Designing a minibinder against a YhcH/YjgK/YiaL family protein

The target was a YhcH/YjgK/YiaL family protein from Enterobacterales. Its binding site lay mostly across beta strands and neighbouring loops, with hydrophobic side chains set among many charged ones. Every structure and change in binding described here was predicted by a model, and none came from experiment.

Target sequence: MIICDQQDWGREKYALHPIIHQAIDYISTTDFTAMATGKYDIIPGKMFCLLQEFTTEPAEERLAESHFQFVDIQYLLQGEETIGVARGSRNNTVIEDKSEHHDIVFYRDIQNESFISLTPGMFAVFFPEDLHRPCCQSQGQSFIRKAVIKIHISLFTDC

Starting binder sequence: GKRKKIPEKVRKAFEKFVERNKESFERRIKRLKNAKTPEEIERIKEAFLYSDLQVALYMDPDMEELLEKEGVTEEDAIELADEYIEKELKK

Here is the predicted structure of the unmutated complex.
């Protein structure tokens, strides 16, 4: 997993894969202000943006999740969001396994969880099996808008 | 106001979608049943209907196909989910 700020992206992007550059370029060149929430294809079937609005909740009301076929880039556009994060431990109790058809597994309690706080222009990259508990409140309830870019792992190997 | 009638094919597919996501709906219904204020009820519904459901819909191959092919909107799916939740709350 990687945490970055748009302010530092130009100095740090050399360390990240060109496909991640393409995803951040989409965000940087898109005016989200008037767009409706929904799905926006970038590369059909392989890369897309979910534009989301959410009112954050206490961390104890949120589940943690992991993905297997997609890399997640969670880019905060508006508000304040805290995300619980952890390494993919084999000892976590699965609450719901939807990996076969929906590319997601849910967890309630996860080991060695840390919390990261995002403000607008910050983003996190979650690789397959990285554990994340999104949409947690920071200093209280916050309305948020975020762009979640999902990148199919085949794009990292199709060269 | 008056909305487009949702085809029976879509309603049946949505019922199967709910079954594939039963734990997620049950968690939200349980939270709603335990909510103490109207403000808390509204917050829990909004958090589910306008974010978590969106992800589940677009990651479900059958529902994604219907959203693209049958003229089903995200708003239609939200209304179906709200109908289901309200029915379950009355039990």
């Amino acid at each position: 997993m990687i945490i970055c700020d748009q302010q530092d992206w130009g100095r740090e992007k050399y360390a990240l894969h060109p496909i991640i550059h393409q995803a951040i370029d989409y965000i940087s060149t898109t005016d989200f202000t008037a767009m409706a929430t929904g799905k926006y294809d970038i590369i059909p079937g392989k890369m897309f943006c979910l534009l989301q609005e959410f009112t954050t909740e206490p961390a104890e009301e949120r589940l943690a999740e992991s993905h297997f076929q997609f890399v997640d880039i969670q880019y905060l556009l508006q508000g304040e969001e805290t995300i619980g994060v952890a390494r993919g431990s084999r000892n976590n109790t699965v609450i719901e396994d939807k990996s076969e058809h929906h590319d997601i597994v849910f967890y309630r309690d996860i080991q060695n969880e840390s919390f990261i706080s995002l403000t607008p222009g910050m983003f996190a990259v979650f690789f397959p099996e990285d554990l994340h508990r999104p949409c947690c409140q920071s200093q209280g309830q916050s309305f948020i808008r975020k762009a979640v870019i999902k990148i199919h792992i085949s794009l990292f190997t199709d060269c | 106001g008056k909305r487009k009638k949702i085809p029976e094919k879509v309603r049946k597919a949505f019922e199967k979608f709910v079954e594939r996501n039963k734990e997620s709906f049950e968690r939200r219904i349980k939270r709603l049943k335990n909510a103490k204020t109207p403000e808390e009820i509204e917050r829990i519904k909004e958090a589910f209907l306008y974010s978590d459901l969106q992800v589940a819909l677009y990651m479900d191959p059958d529902m994604e196909e219907l959203l693209e092919k049958e003229g089903v909107t995200e708003e239609d799916a939200i209304e179906l989910a709200d109908e289901y939740i309200e029915k379950e709350l009355k039990k």

The 91-residue helical binder met the target mainly through its first two helices. Each candidate was made from the running best and compared with it, and mutations were carried forward only when predicted binding improved.

The first candidate changed binder glutamate 46 to aspartate, valine 55 to glutamate and glutamate 68 to glutamine. The old residues only grazed the target, Glu46 at Thr55, Val55 at Leu50 and Gln52, and Glu68 at Lys39. Predicted binding improved greatly, and all three were kept. Asp46 and Gln68 made little contact, but Glu55 lay against target Leu50 and formed a salt bridge with Lys150, despite the nearby acids Glu65 and Asp72. Binder Glu74 also gained a hydrogen bond to target Thr37. The bridge may have helped, though no mutation was tested alone.

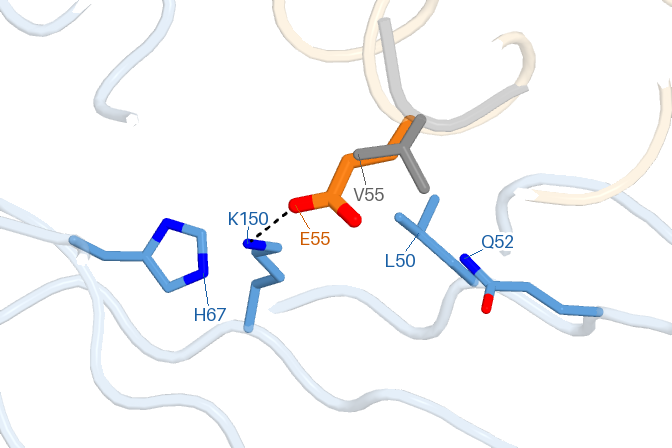
Valine 55 to glutamate, with the old side chain gray, the new one orange, and target Leu50, Gln52, His67 and Lys150 blue. These views use one predicted model apiece and draw its polar contacts as dashes; the text counts only contacts that most of the models share.

In the binder's second helix, the mutation of tyrosine 50 to glutamine replaced a ring that brushed target Glu53. Computed binding went up, making this the running best. Gln50 touched Glu53 just as lightly, so the contacts did not explain the gain.

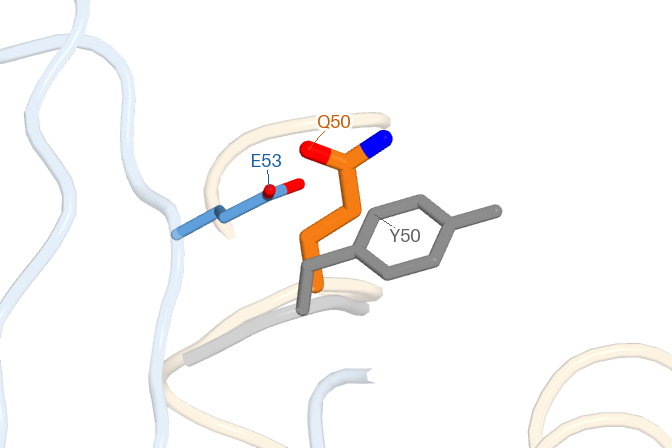
Tyrosine 50 to glutamine beside target Glu53.

Aspartate 52 to phenylalanine altered a residue in the same helix that formed a salt bridge with target Arg62. Predicted binding was sharply reduced. Phe52 found no lasting partner and the binder sat differently, suggesting that the charge pair had helped position it.

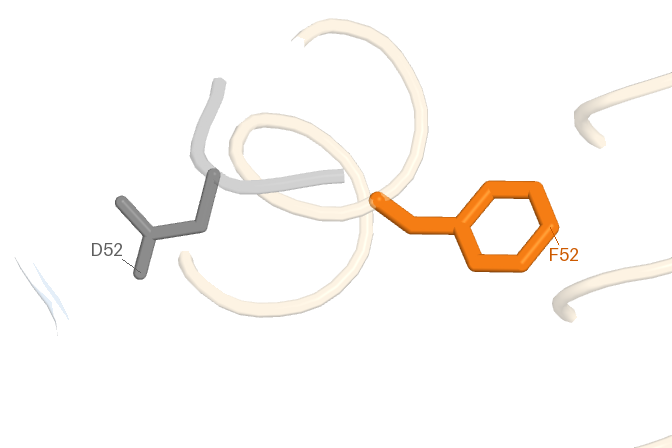
Aspartate 52 to phenylalanine, with the two binders overlaid.

On the first helix, arginine 27 to histidine changed a side chain that rested on target Leu63, paired with Glu96 and lay near the like-charged Arg108. Computed binding went down. His27 still met Leu63 and hydrogen-bonded to the target backbone at Glu61, but binder Asn21 and Glu23 lost contacts. Shorter and mostly neutral, histidine probably could not replace the bridge to Glu96.

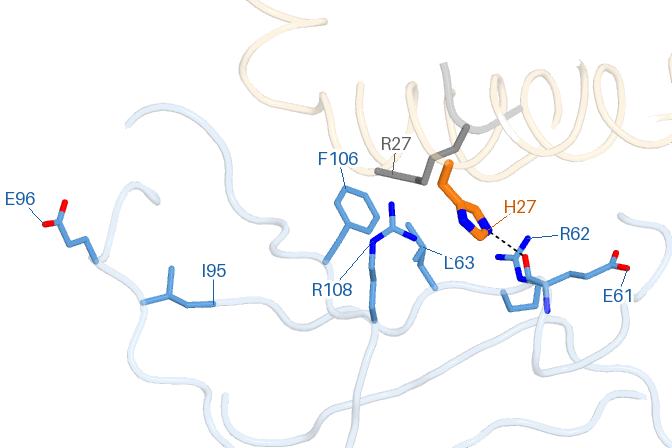
Arginine 27 to histidine among target Glu61, Leu63, Glu96 and Arg108.

One turn along, arginine 31 to glycine replaced a residue bridging to both Glu57 and Glu61 of the target. This reduced predicted binding. Gly31 held no stable contact, and the likely cost was the lost pairing with this acidic patch.

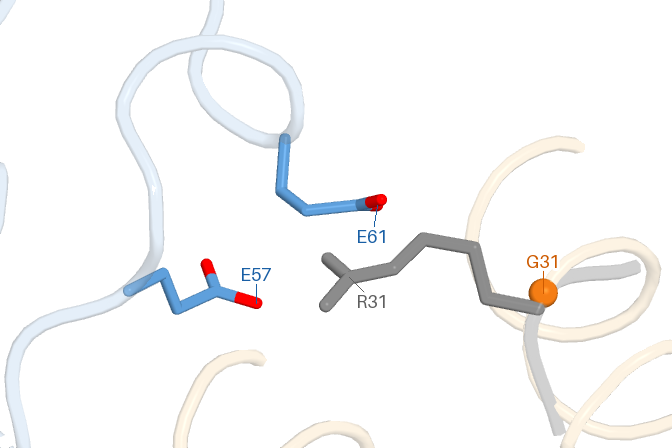
Arginine 31 to glycine opposite target Glu57 and Glu61.

The next candidate combined arginine 20 to alanine, glutamate 23 to histidine and glutamate 74 to serine. Arg20 had skimmed target Lys98, Glu23 had pressed against target Glu96, and Glu74 had hydrogen-bonded to target Thr37. Computed binding went down steeply. Ala20 and His23 kept similar contacts, while Ser74 only grazed target Thr37 and Gly38. Looser contact there may have mattered, but the three effects could not be separated.

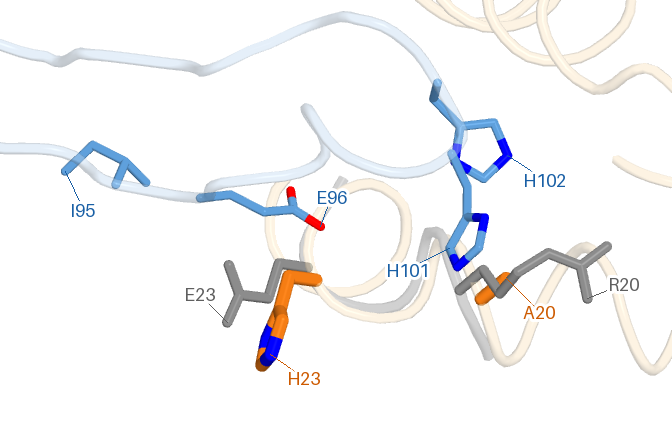
Glutamate 23 to histidine and arginine 20 to alanine near target Glu96, His101 and His102.

Glutamate 74 to lysine reversed the charge of the fourth-helix residue that lay against and bonded to target Thr37. Predicted binding was much reduced. Lys74 still hydrogen-bonded to Thr37, including its backbone, but binder Gln54 lost its bonds to target Leu51 and Gln52, and binder Arg43 its bridge to target Glu61. The harm may therefore have been indirect.

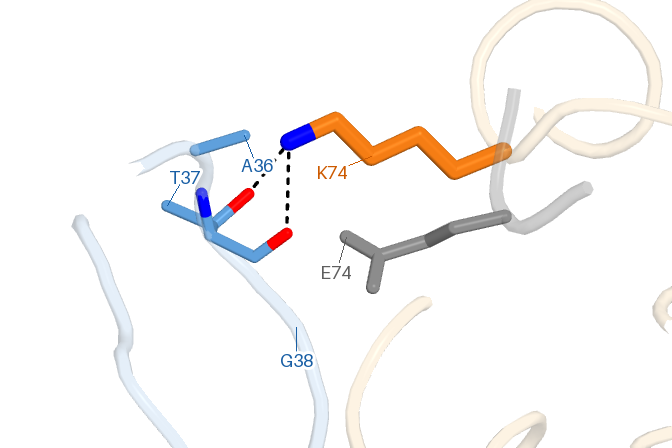
Glutamate 74 to lysine beside target Ala36, Thr37 and Gly38.

Glutamine 54 to arginine changed the second-helix residue that hydrogen-bonded to target Gln52 and the backbone of Leu51. Computed binding went far down. Arg54 made only glancing contact with target Thr37, and binder Glu74 lost its bond there. Arginine's longer side chain donates hydrogen bonds but cannot accept them, so it probably fitted this strand less well than an amide.

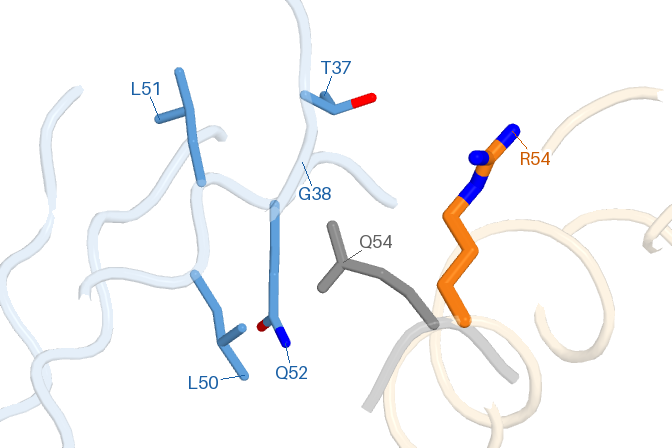
Glutamine 54 to arginine near target Thr37, Leu51 and Gln52.

Another candidate changed aspartate 52 to tryptophan, at the binder's salt bridge with target Arg62. Predicted binding was greatly reduced, and the binder could not be placed reliably. As with phenylalanine, a large neutral ring seemed a poor substitute for a small acid.

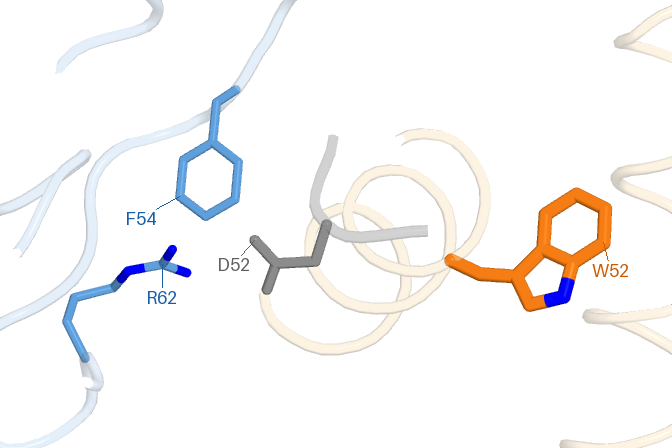
Aspartate 52 to tryptophan, overlaid on the earlier complex beside target Phe54 and Arg62.

Arginine 31 to asparagine put an amide where the binder had paired with target Glu57 and Glu61. Computed binding went down markedly. Asn31 scarcely reached Glu61, and binder Glu40 now lay near that acid. Asparagine apparently lacked the length and charge that this patch favored.

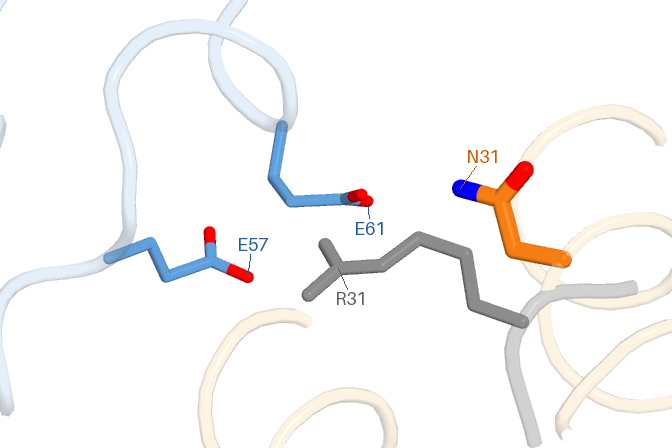
Arginine 31 to asparagine facing target Glu57 and Glu61.

Three second-helix mutations came together: arginine 43 to tyrosine, alanine 47 to tyrosine and aspartate 52 to glutamine. Arg43 had bridged to target Glu57 and Glu61 and touched Gln141, Ala47 had nestled against target Phe54 and Glu57, and Asp52 had paired with target Arg62. Predicted binding was severely reduced, leaving no trustworthy arrangement from which to read contacts. Lost charge pairs and crowding were both plausible causes.

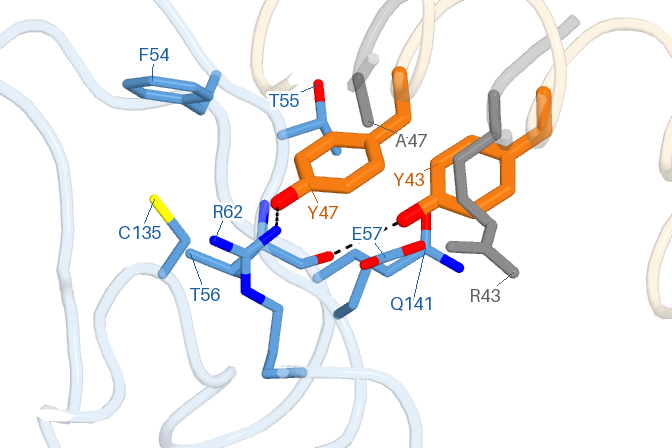
Arginine 43 to tyrosine and alanine 47 to tyrosine near target Phe54, Glu57 and Gln141.

In the loop after that helix, aspartate 60 to asparagine neutralized a residue hydrogen-bonded to target His102. Computed binding went down a long way, and the binder's placement became uncertain. Since the two side chains are similar in size, the negative charge probably mattered.

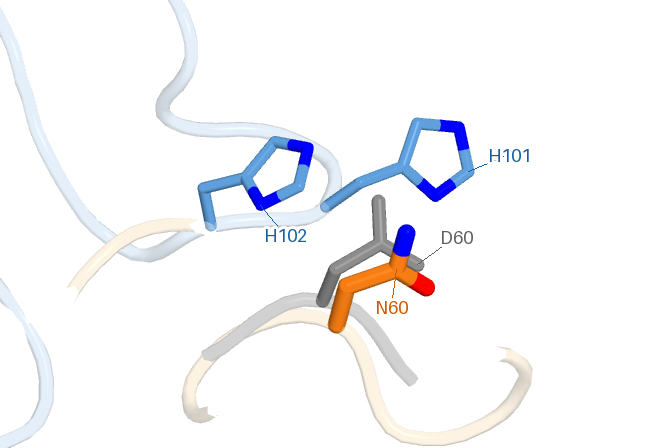
Aspartate 60 to asparagine beside target His101 and His102.

Glutamate 74 to phenylalanine exchanged the hydrogen-bond partner of target Thr37 for an aromatic ring. Predicted binding improved, and the mutation was carried forward. Phe74 lay against target Thr37 and Gly38, while binder Gln50 gained a hydrogen bond to Thr37. Glycine leaves the backbone accessible, which may have suited a flat ring better than the polar residues tried here.

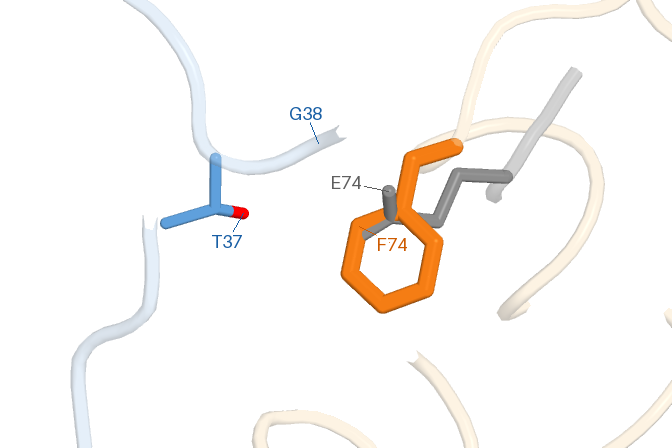
Glutamate 74 to phenylalanine next to target Thr37 and Gly38.

Arginine 20 to lysine, glutamine 54 to methionine and alanine 77 to valine were then combined. Arg20 had touched target His102 and bonded through its own backbone to Lys98, Gln54 had bonded to target Leu51 and Gln52, and Ala77 had no regular target partner. Computed binding went down sharply. Lys20 still met His102, and Val77 gained no contact. Met54 lay against target Thr37, Gly38, Leu51 and Gln52 without hydrogen bonds. Their loss was a plausible cause, as with arginine here, though it was not isolated.

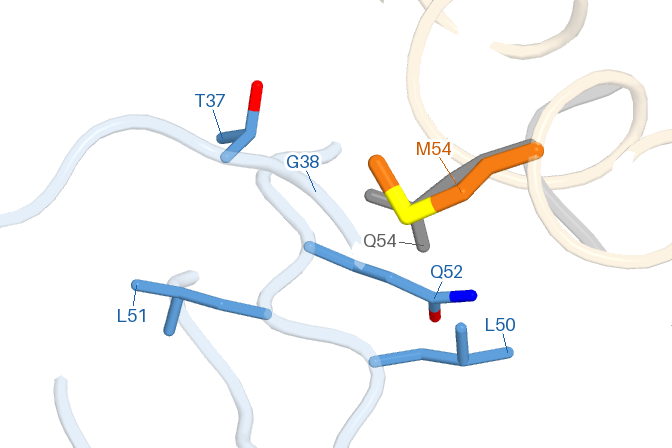
Glutamine 54 to methionine among target Thr37, Gly38, Leu51 and Gln52.

Leucine 49 to lysine changed a second-helix residue with no consistent target contact. Predicted binding was heavily reduced. Lys49 made none either, but binder Arg28 lost its bridge to target Glu57, and binder Arg43 slipped off target Thr55 and Gln141. The leucine may have supported the binder's own fold.

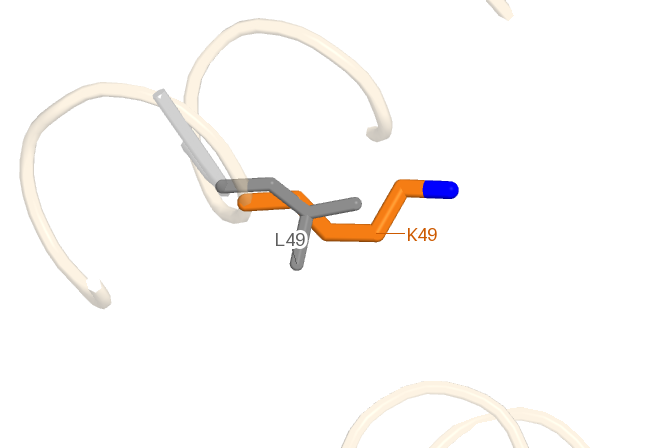
Leucine 49 to lysine in the binder.

A further candidate joined arginine 20 to lysine with aspartate 46 to glutamate and glutamate 55 to tyrosine. Arg20 had contacted target Lys98 and His102, Asp46 had brushed target Glu53 and Phe54, and Glu55 had touched target Leu50 and paired with Lys150. Computed binding went down substantially. Lys20 made only faint contacts and Glu46 no steady ones. Tyr55 hydrogen-bonded to target His67 and the backbone of His102 and Asp103. These bonds perhaps failed to offset the lost salt bridge, although the other mutations could have contributed.

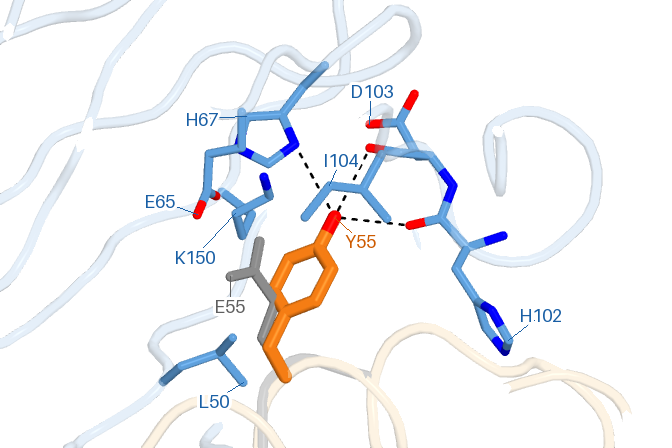
Glutamate 55 to tyrosine among target His67, His102, Asp103 and Lys150.

Arginine 31 to proline again altered the binder's partner for target Glu57 and Glu61. Predicted binding was strongly reduced. Pro31 held neither acid, so the missing bridges were the likely cause, possibly compounded by proline's tendency to distort helices.

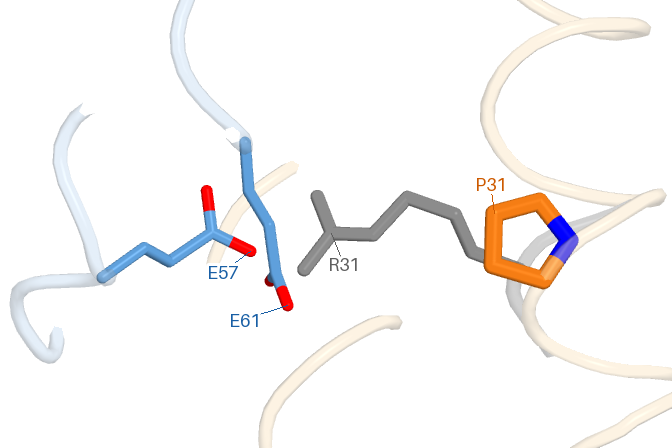
Arginine 31 to proline near target Glu57 and Glu61.

Arginine 20 to lysine was also tried alone, where the first helix met target Lys98 and His102. Predicted binding was essentially unchanged, and the running best kept arginine. Lys20 retained the backbone hydrogen bond to Lys98 but left His102. That contact thus seemed dispensable, and the earlier losses involving Lys20 more likely came from the accompanying mutations.

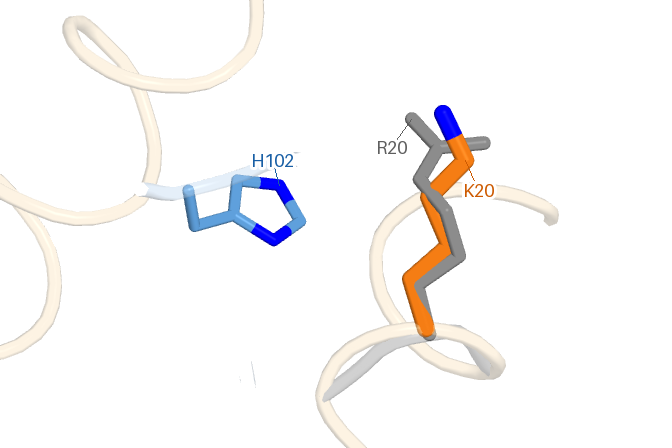
Arginine 20 to lysine beside target His102.

The best design overall carried glutamate 46 to aspartate, tyrosine 50 to glutamine, valine 55 to glutamate, glutamate 68 to glutamine and glutamate 74 to phenylalanine. Its predicted binding was greatly improved over the start, and its interface was modelled with confidence.

Final binder sequence: GKRKKIPEKVRKAFEKFVERNKESFERRIKRLKNAKTPEEIERIKDAFLQSDLQEALYMDPDMEELLQKEGVTFEDAIELADEYIEKELKK

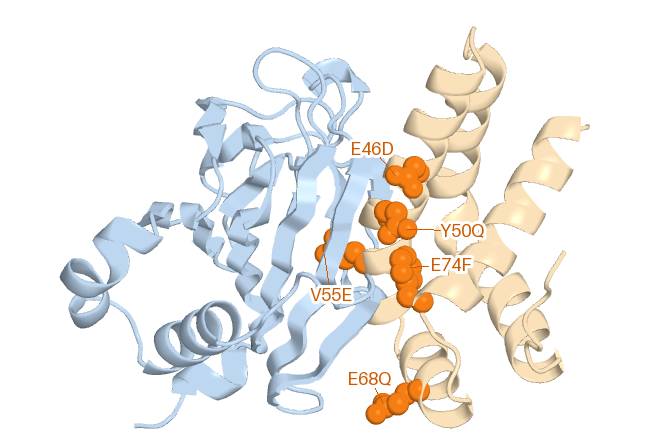
The final complex, with the target pale blue, the binder pale orange and side chains that differ from the start as orange spheres.

The predictions favored a binder that matched the target's charges: Arg31 facing target Glu57 and Glu61, Arg27 facing target Glu96, Asp52 facing target Arg62, and Asp60 beside target His102. Binder Glu55, at target Lys150, and binder Arg43, at target Glu57, fitted this pattern but were only changed in combinations. Along the target's strands, the predictions preferred a hydrogen-bonding glutamine at binder position 54, glutamine over tyrosine at 50, and an aromatic ring at 74 against target Thr37 and Gly38. Binder Tyr58 and Met59 supplied hydrophobic packing but went untested, and position 20 accepted arginine or lysine. The predictions disfavored bulky rings at binder position 52, shorter neutral residues at 27 or 31, loss of the charge at 60, and positive charges at 49, 54 or 74.